User: The target is alkylmercury lyase: MEITIQSFDGCPNRDLLEQRLAQALNSCGGDVTIAHHSVETPEDAARVGFRGSPTVLIDGVDPFAEGHAFVGLACRVYRTADGPSGSPSVAQLRAAIKDATTGQGEGSAL
The starting nanobody is: QVQLQESGGGLVQAGGSLRLSCAASGRTFSTLDMGWFRQAPGKEREFVAAISSSGGSTYDADSVKGRFAISRDNAKNTVYLQMNSLKPEDTAVYYCAAAEDPLTTFSSRLFDYWGQGTQVTVSS

Modelled complex:
């Protein structure tokens, strides 16, 4: 499983995502590779489809993508059970990781 | 066509620093995404760092974040890997690689051109 954390410098919620992700992975028994992607220019944000900072990709897929197509260098807001947040909740991250792990054994041909 | 040649490898004590260089021959260097991979004996090749063609986007493996920094100089057709706070587990052959298409993942299969590698050995 490959996890990418996309962010820009100065985003206050990068550390929050990293903390919640570490907690979510603590209950996961699988092998995980983590990489950090720094997106610093509007041109590169457009090229990679950056949906705001921070973004988590699991095997290249954003599990929290909504139907809108906004792309840019902006802070991202997530809907959680406890209201709006700058990062997915631990529960949301655990669910996304579990879904990616379960789907990897079925029909995932990469 | 691009040819890649790494240099700057060697023996260094733990806690030390090295700077790797990768010289590219070819007129298209400024359009390539560049990366570094490493392979220790008996292990699979692993991603280390990458940089977009413009230099406006960088990628770092979690294992090297805060210790290694990738950079590029398009005027010299060269990509660099600054390695600080080296540990014995950083011991590996380091490979420079280039991709014609913009990177979407860290898979080695997305890289079209490879150097021959330079050995880095970190003693305790």
């Amino acid at each position: 499983m490959e996890i990418t954390i996309q962010s820009f410098d100065g985003c206050p919620n990068r550390d929050l995502l990293e903390q919640r992700l570490a907690q979510a992975l603590n209950s996961c028994g699988g092998d995980v590779t983590i990489a950090h992607h720094s997106v610093e220019t509007p041109e590169d944000a457009a090229r990679v489809g950056f949906r705001g900072s921070p973004t988590v990709l699991i095997d290249g897929v954003d599990p929290f993508a909504e139907g809108h197509a906004f792309v840019g260098l902006a802070c991202r807001v997530y809907r959680t059970a406890d209201g709006p947040s700058g990062s997915p909740s631990v529960a949301q991250l655990r669910a996304a990781i579990k879904d990616a792990t379960t789907g990897q054994g079925e029909g995932s041909a990469l | 066509q691009v040819q890649l040649q790494e240099s700057g490898g060697g023996l260094v004590q733990a806690g030390g620093s090295l700077r790797l260089s990768c010289a590219a021959s070819g007129r298209t260097f400024s359009t390539l995404d560049m990366g570094w991979f490493r392979q220790a004996p008996g292990k699979e090749r692993e991603f280390v760092a990458a940089i977009s063609s413009s230099g406006g986007s960088t990628y770092d493996a979690d294992s090297v974040k805060g210790r290694f920094a990738i950079s590029r100089d398009n005027a010299k057709n060269t990509v660099y890997l600054q390695m600080n706070s080296l540990k014995p587990e950083d011991t590996a052959v380091y490979y420079c690689a280039a991709a014609e298409d913009p990177l979407t993942t860290f898979s080695s299969r997305l890289f079209d051109y490879w150097g021959q590698g330079t050995q880095v050995t970190v003693s305790s």
How does it sit on the target?

Model: All structures and outcomes here are computed, with no experiment behind them. Numbering is sequential along each chain.

The binder's CDR2 and adjoining framework run alongside a target strand: Gly56, Thr58, Asp60 and Asp62 pair backbone to backbone with target Glu40, Ser38, His36 and Ile34. Binder Ser52 and Ser57 hydrogen-bond to target Asp44, and binder Ser57 and Tyr59 to target His37. Binder Phe47 and Phe106 rest on target Ala35, and Pro102 on target Arg47. Binder Lys65 forms a salt bridge with target Glu18.

User: Can you tell me whether binding to the target gets worse or better with S52L/S54I?

Model: Far worse, by prediction. In CDR2, Ser52 hydrogen-bonds to target Asp44 and Ser54 grazes it; the variant has no reliable placement. Hydrophobic side chains probably make poor neighbours for that carboxylate.

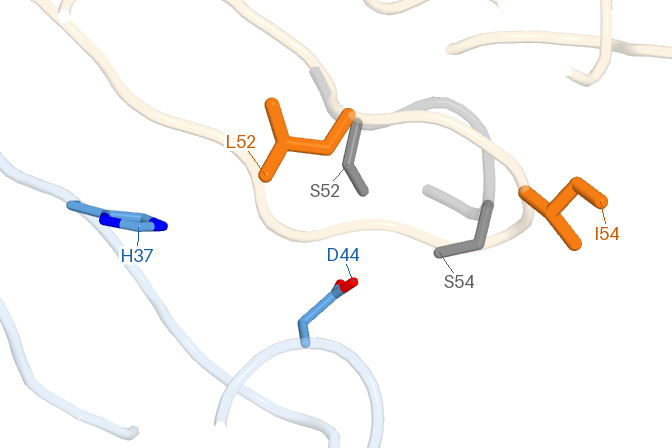
S52L/S54I overlaid on the parent's pose, with old side chains gray, new ones orange, and target His37 and Asp44 blue. Here and below, any dashes link polar atoms that lie close in one sampled model; the text goes by what most predictions agree on, which may be fewer bonds.

User: Describe the effect of S57N/P102S briefly.

Model: A steep predicted decline. Binder Ser57 bonds to target His37 and Asp44, while Pro102 in CDR3 leans on target Arg47. No convincing complex forms after the substitutions, and either could be responsible.

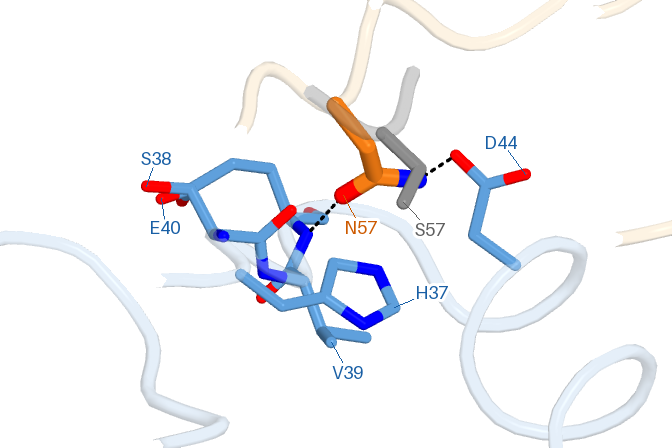
S57N near target His37, Glu40 and Asp44.

User: Would S57G hurt binding?

Model: Yes, it is predicted to hurt badly. The pose becomes uncertain, so binder Ser57 matters in itself. Glycine removes the hydroxyl that reaches target His37 and may loosen the backbone facing target Asp44.

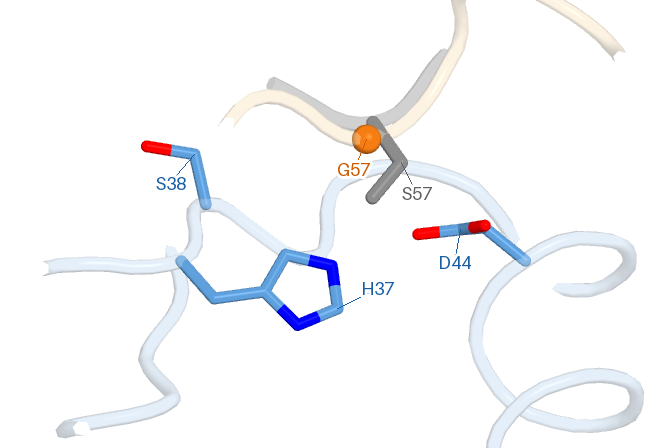
S57G near target His37, Ser38 and Asp44.

User: Consider T104I. Does it raise, lower or preserve binding?

Model: It raises predicted binding, and the variant becomes the parent. Thr104 in CDR3 has no lasting contact, whereas isoleucine brushes target Thr4, Leu57 and Gly60. Extra nonpolar surface plausibly suits this patch, though the contacts are light.

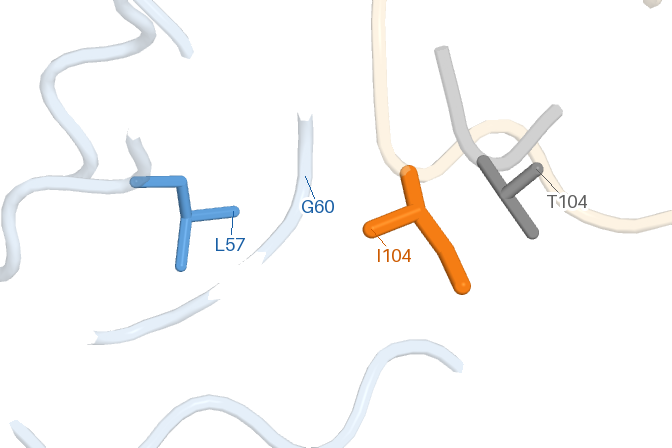
T104I beside target Leu57 and Gly60.

User: Does G56A/P102I bind more strongly than this new parent?

Model: No, modelled binding weakens sharply. Binder Gly56 bonds through its backbone to target Glu40 and Asp44, and Pro102 meets target Arg47. The variant finds no settled pose; altered shape in either loop might explain that.

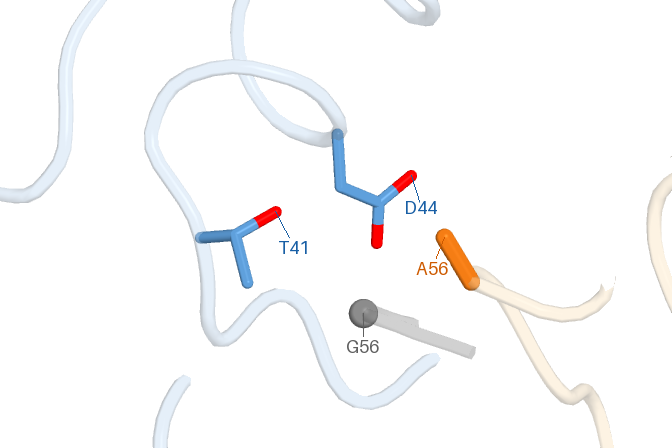
G56A beside target Thr41 and Asp44.

User: Is binding preserved with S52L/S53V?

Model: No, it is predicted to fall greatly. Binder Ser53 only skims target Arg47, but Ser52 gives target Asp44 a hydrogen bond that leucine cannot. Both steps containing S52L lack a dependable pose, which implicates it without isolating it.

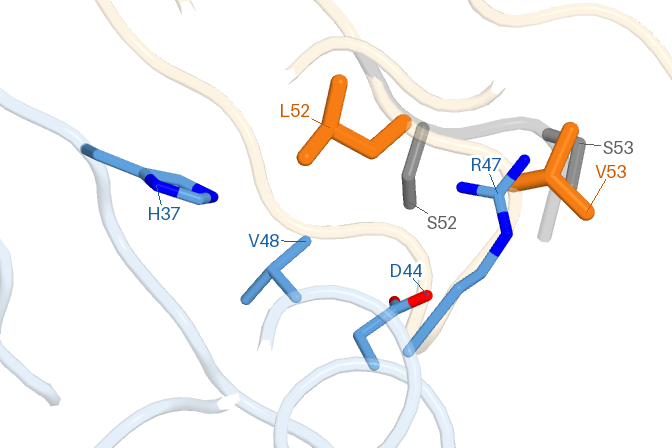
S52L/S53V overlaid on the parent's pose, near target Asp44 and Arg47.

User: Does binding improve or worsen with D33E?

Model: It worsens, the prediction says. Asp33 in CDR1 forms a salt bridge with target Arg47. Glutamate keeps the charge, yet the placement becomes doubtful, suggesting that its extra length fits poorly.

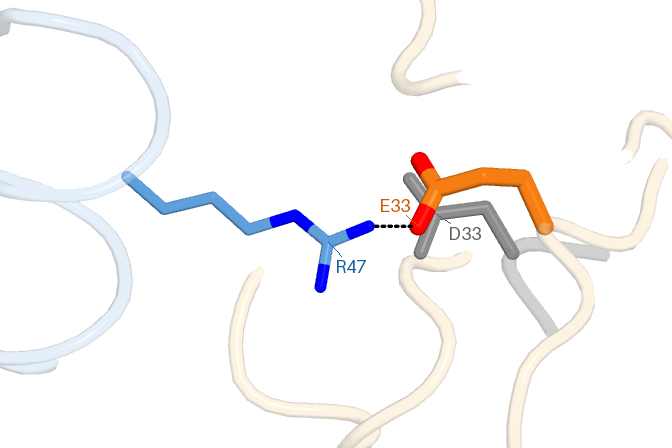
D33E beside target Arg47.

User: Sum up the consequence of S57R/Y59Q.

Model: A large computed decline. Binder Ser57 and Tyr59 both hydrogen-bond to target His37, and the tyrosine lies against target Thr4 and His37. No clear pose remains, perhaps because arginine crowds the site while glutamine gives up the ring.

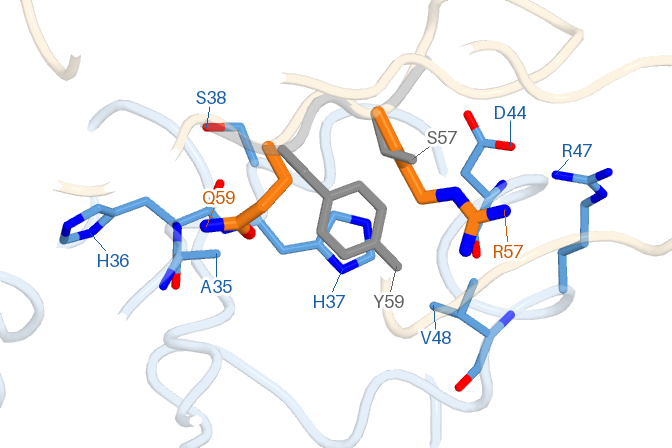
S57R/Y59Q overlaid on the parent's pose, near target His37, Asp44 and Arg47.

User: Would G56R/S57R harm the binder's grip?

Model: Yes, severe harm is predicted. These CDR2 residues hold target Glu40 and Asp44 through backbone bonds. Arginines might seem suited to those acids, but yield no trustworthy pose. Losing Ser57 could be enough.

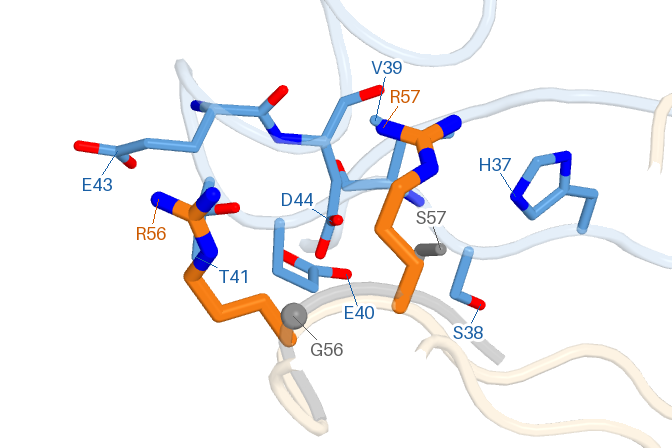
G56R/S57R overlaid on the parent's pose, near target Glu40, Glu43 and Asp44.

User: Take G56D/Y59T. Does binding rise, fall or hold?

Model: It falls a long way in the prediction, leaving the pose unresolved. Threonine cannot replace the binder's ring against target His37, and aspartate may be repelled by target Asp44. Their shares cannot be separated.

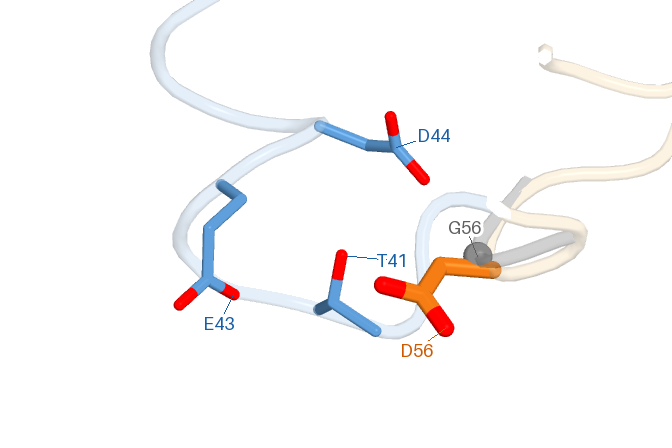
G56D overlaid on the parent's pose, near target Thr41, Glu43 and Asp44.

User: Does D33Q strengthen binding over the parent?

Model: No, binding is expected to weaken. Glutamine lacks the charge that pairs with target Arg47, and the complex is poorly defined. Together with D33E, this suggests that both charge and length matter.

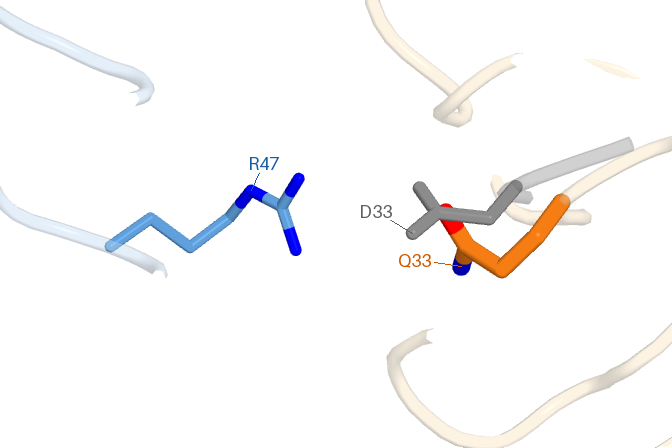
D33Q beside target Arg47.

User: Does S53K/D112S preserve binding?

Model: Predicted binding is preserved and improved, so both substitutions join the parent. Binder Lys53 lies against target Arg47, which serine only skimmed; that packing may outweigh the repulsion between like charges. Position 112 in CDR3 makes no stable contact before or after, so the contacts leave its part unexplained, and neither substitution earns sole credit.

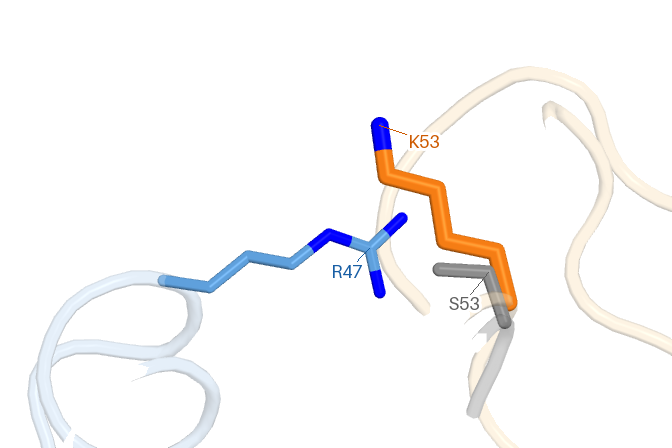
S53K beside target Arg47.

User: Does binding get worse or better with G56K/F106W?

Model: Much worse, as modelled. Binder Phe106 fits against target Glu2, Thr33 and Ala35, while Gly56 bonds to target Glu40 and Asp44. The variant cannot be placed reliably. Tryptophan may be too large, or lysine may disturb CDR2.

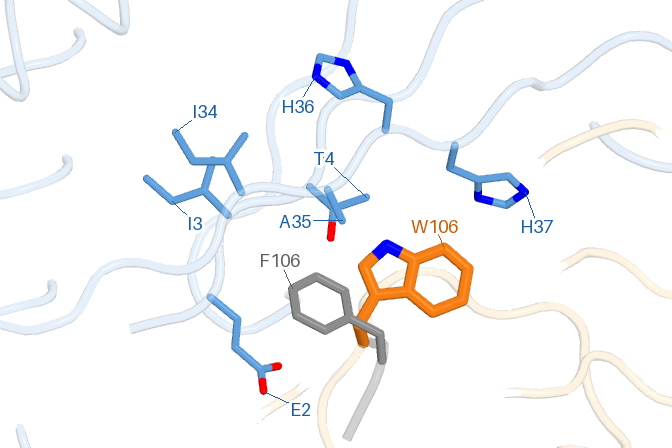
F106W near target Glu2, Thr4 and Ala35.

User: What follows from D33N/T58D?

Model: A major predicted decline. Asparagine removes the binder's charge opposite target Arg47, and aspartate, a poor strand former, may upset Thr58's backbone pairing with target Ser38. No firm pose emerges to distinguish these explanations.

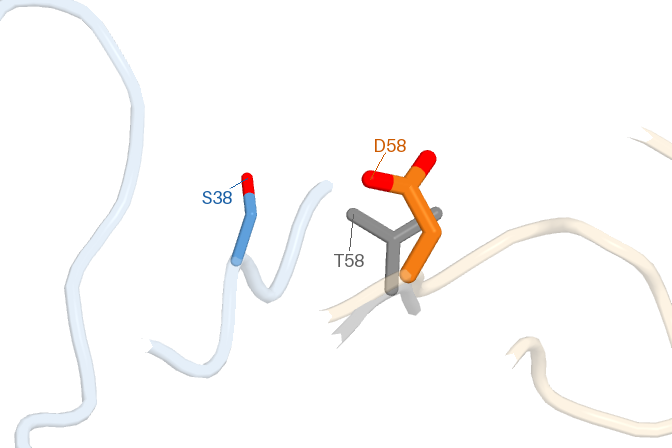
T58D overlaid on the parent's pose, beside target Ser38.

User: Would P102G hurt?

Model: Yes, predicted binding suffers greatly. Glycine removes the binder's ring from target Arg47, and the pose becomes unreliable. Proline probably supplies both packing and CDR3 stiffness, which fits the earlier paired losses with serine and isoleucine.

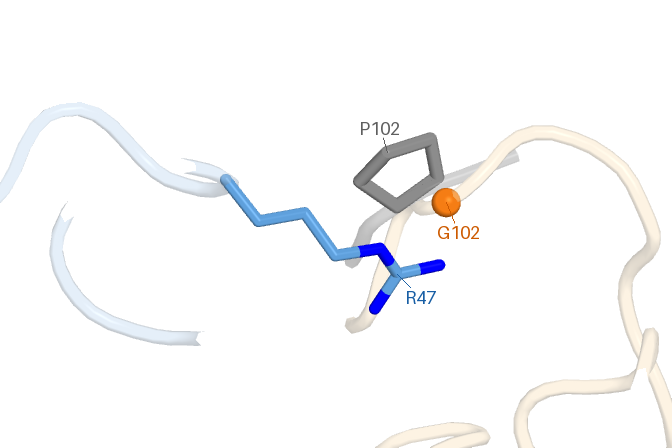
P102G overlaid on the parent's pose, beside target Arg47.

User: Consider G56H/T105G. Is binding raised, lowered or unchanged?

Model: Raised, by prediction, making this the parent. Binder His56 rests on target Thr41, giving up glycine's backbone bonds to target Glu40 and Asp44. Binder Thr105 grazes target Glu2, Asp59 and Gly60; Gly105 just reaches target Thr4.

Nearby, binder Ser57 loses its bond to target His37 and its backbone bond to Asp44, but gains one to the backbone of target Glu40. Binder Tyr59 picks up packing on target Thr4, and binder Ser107 a backbone bond to target Glu2. Both loops seem to resettle, so the gain belongs to the pair.

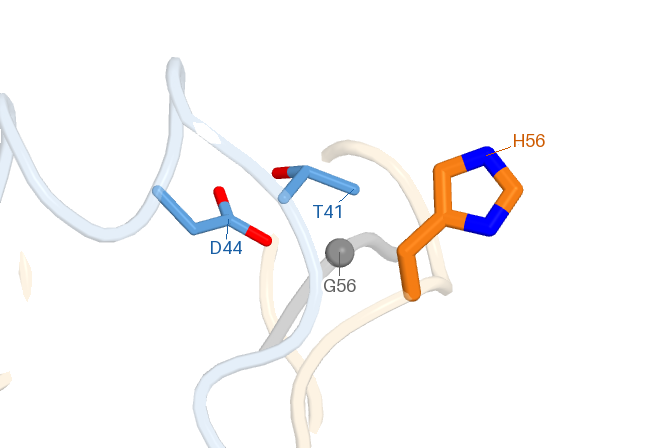
G56H beside target Thr41 and Asp44.

User: Does G105F/F106I bring stronger binding than the parent's?

Model: No, computed binding weakens greatly. Binder Phe105 gains packing on target Asp59 and Gly60. However, the parent's Phe106 covers target Glu2, Ile3, Thr4, Thr33 and Ala35, and isoleucine only brushes part of that surface. Binder Tyr59 also loses target Thr4, and Ser107 its bond to target Glu2. A ring one position earlier apparently cannot compensate.

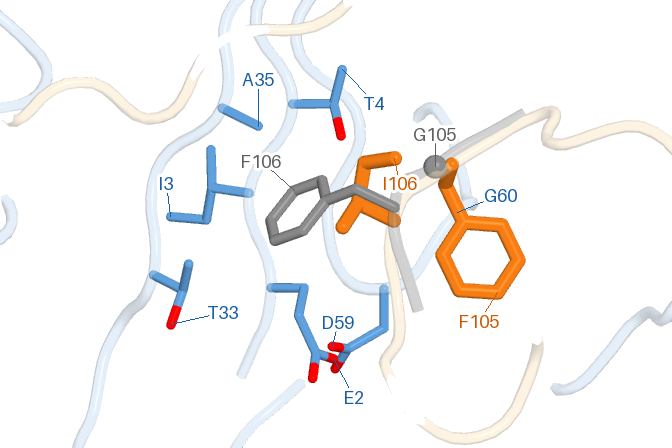
G105F/F106I near target Glu2, Thr4, Ala35, Asp59 and Gly60.

User: Which design is best overall?

Model: The one carrying S53K/G56H/T104I/T105G/D112S, which has a confidently modelled interface and is predicted to be far better than the start.

Its sequence is: QVQLQESGGGLVQAGGSLRLSCAASGRTFSTLDMGWFRQAPGKEREFVAAISKSGHSTYDADSVKGRFAISRDNAKNTVYLQMNSLKPEDTAVYYCAAAEDPLIGFSSRLFSYWGQGTQVTVSS

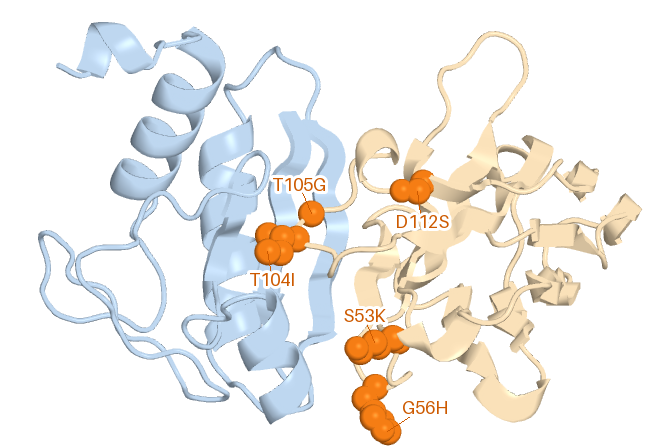
The final complex, with the target pale blue, the binder pale orange and the substituted side chains as orange spheres.

User: What does this target want from a binder?

Model: The predictions favor backbone pairing of binder Thr58, Asp60 and Asp62 along the target strand from Ile34 to Ser38, with framework Phe47 on target Ala35 and Lys65 opposite target Glu18. They favor small hydroxyl side chains at binder 52, 54 and 57 around target Asp44, and tyrosine at 59 against target His37. Target Arg47 is best met by binder Asp33, a short acid, and the rigid Pro102, with Lys53 alongside.

In CDR3, they favor phenylalanine at 106 across the target's strands and hydrophobic isoleucine at 104, which ends up against target Val48. Binder His56 and Gly105 are supported as a pair; other replacements at 56 lose, but always alongside a second substitution.

They disfavor bulky replacements for serines 52, 54 and 57, trimming Ser57 to glycine, lengthening or neutralizing Asp33, and replacing Tyr59, Pro102 or Phe106. Of those binder positions, only 33, 57 and 102 are tested alone, so those warnings are the firmest.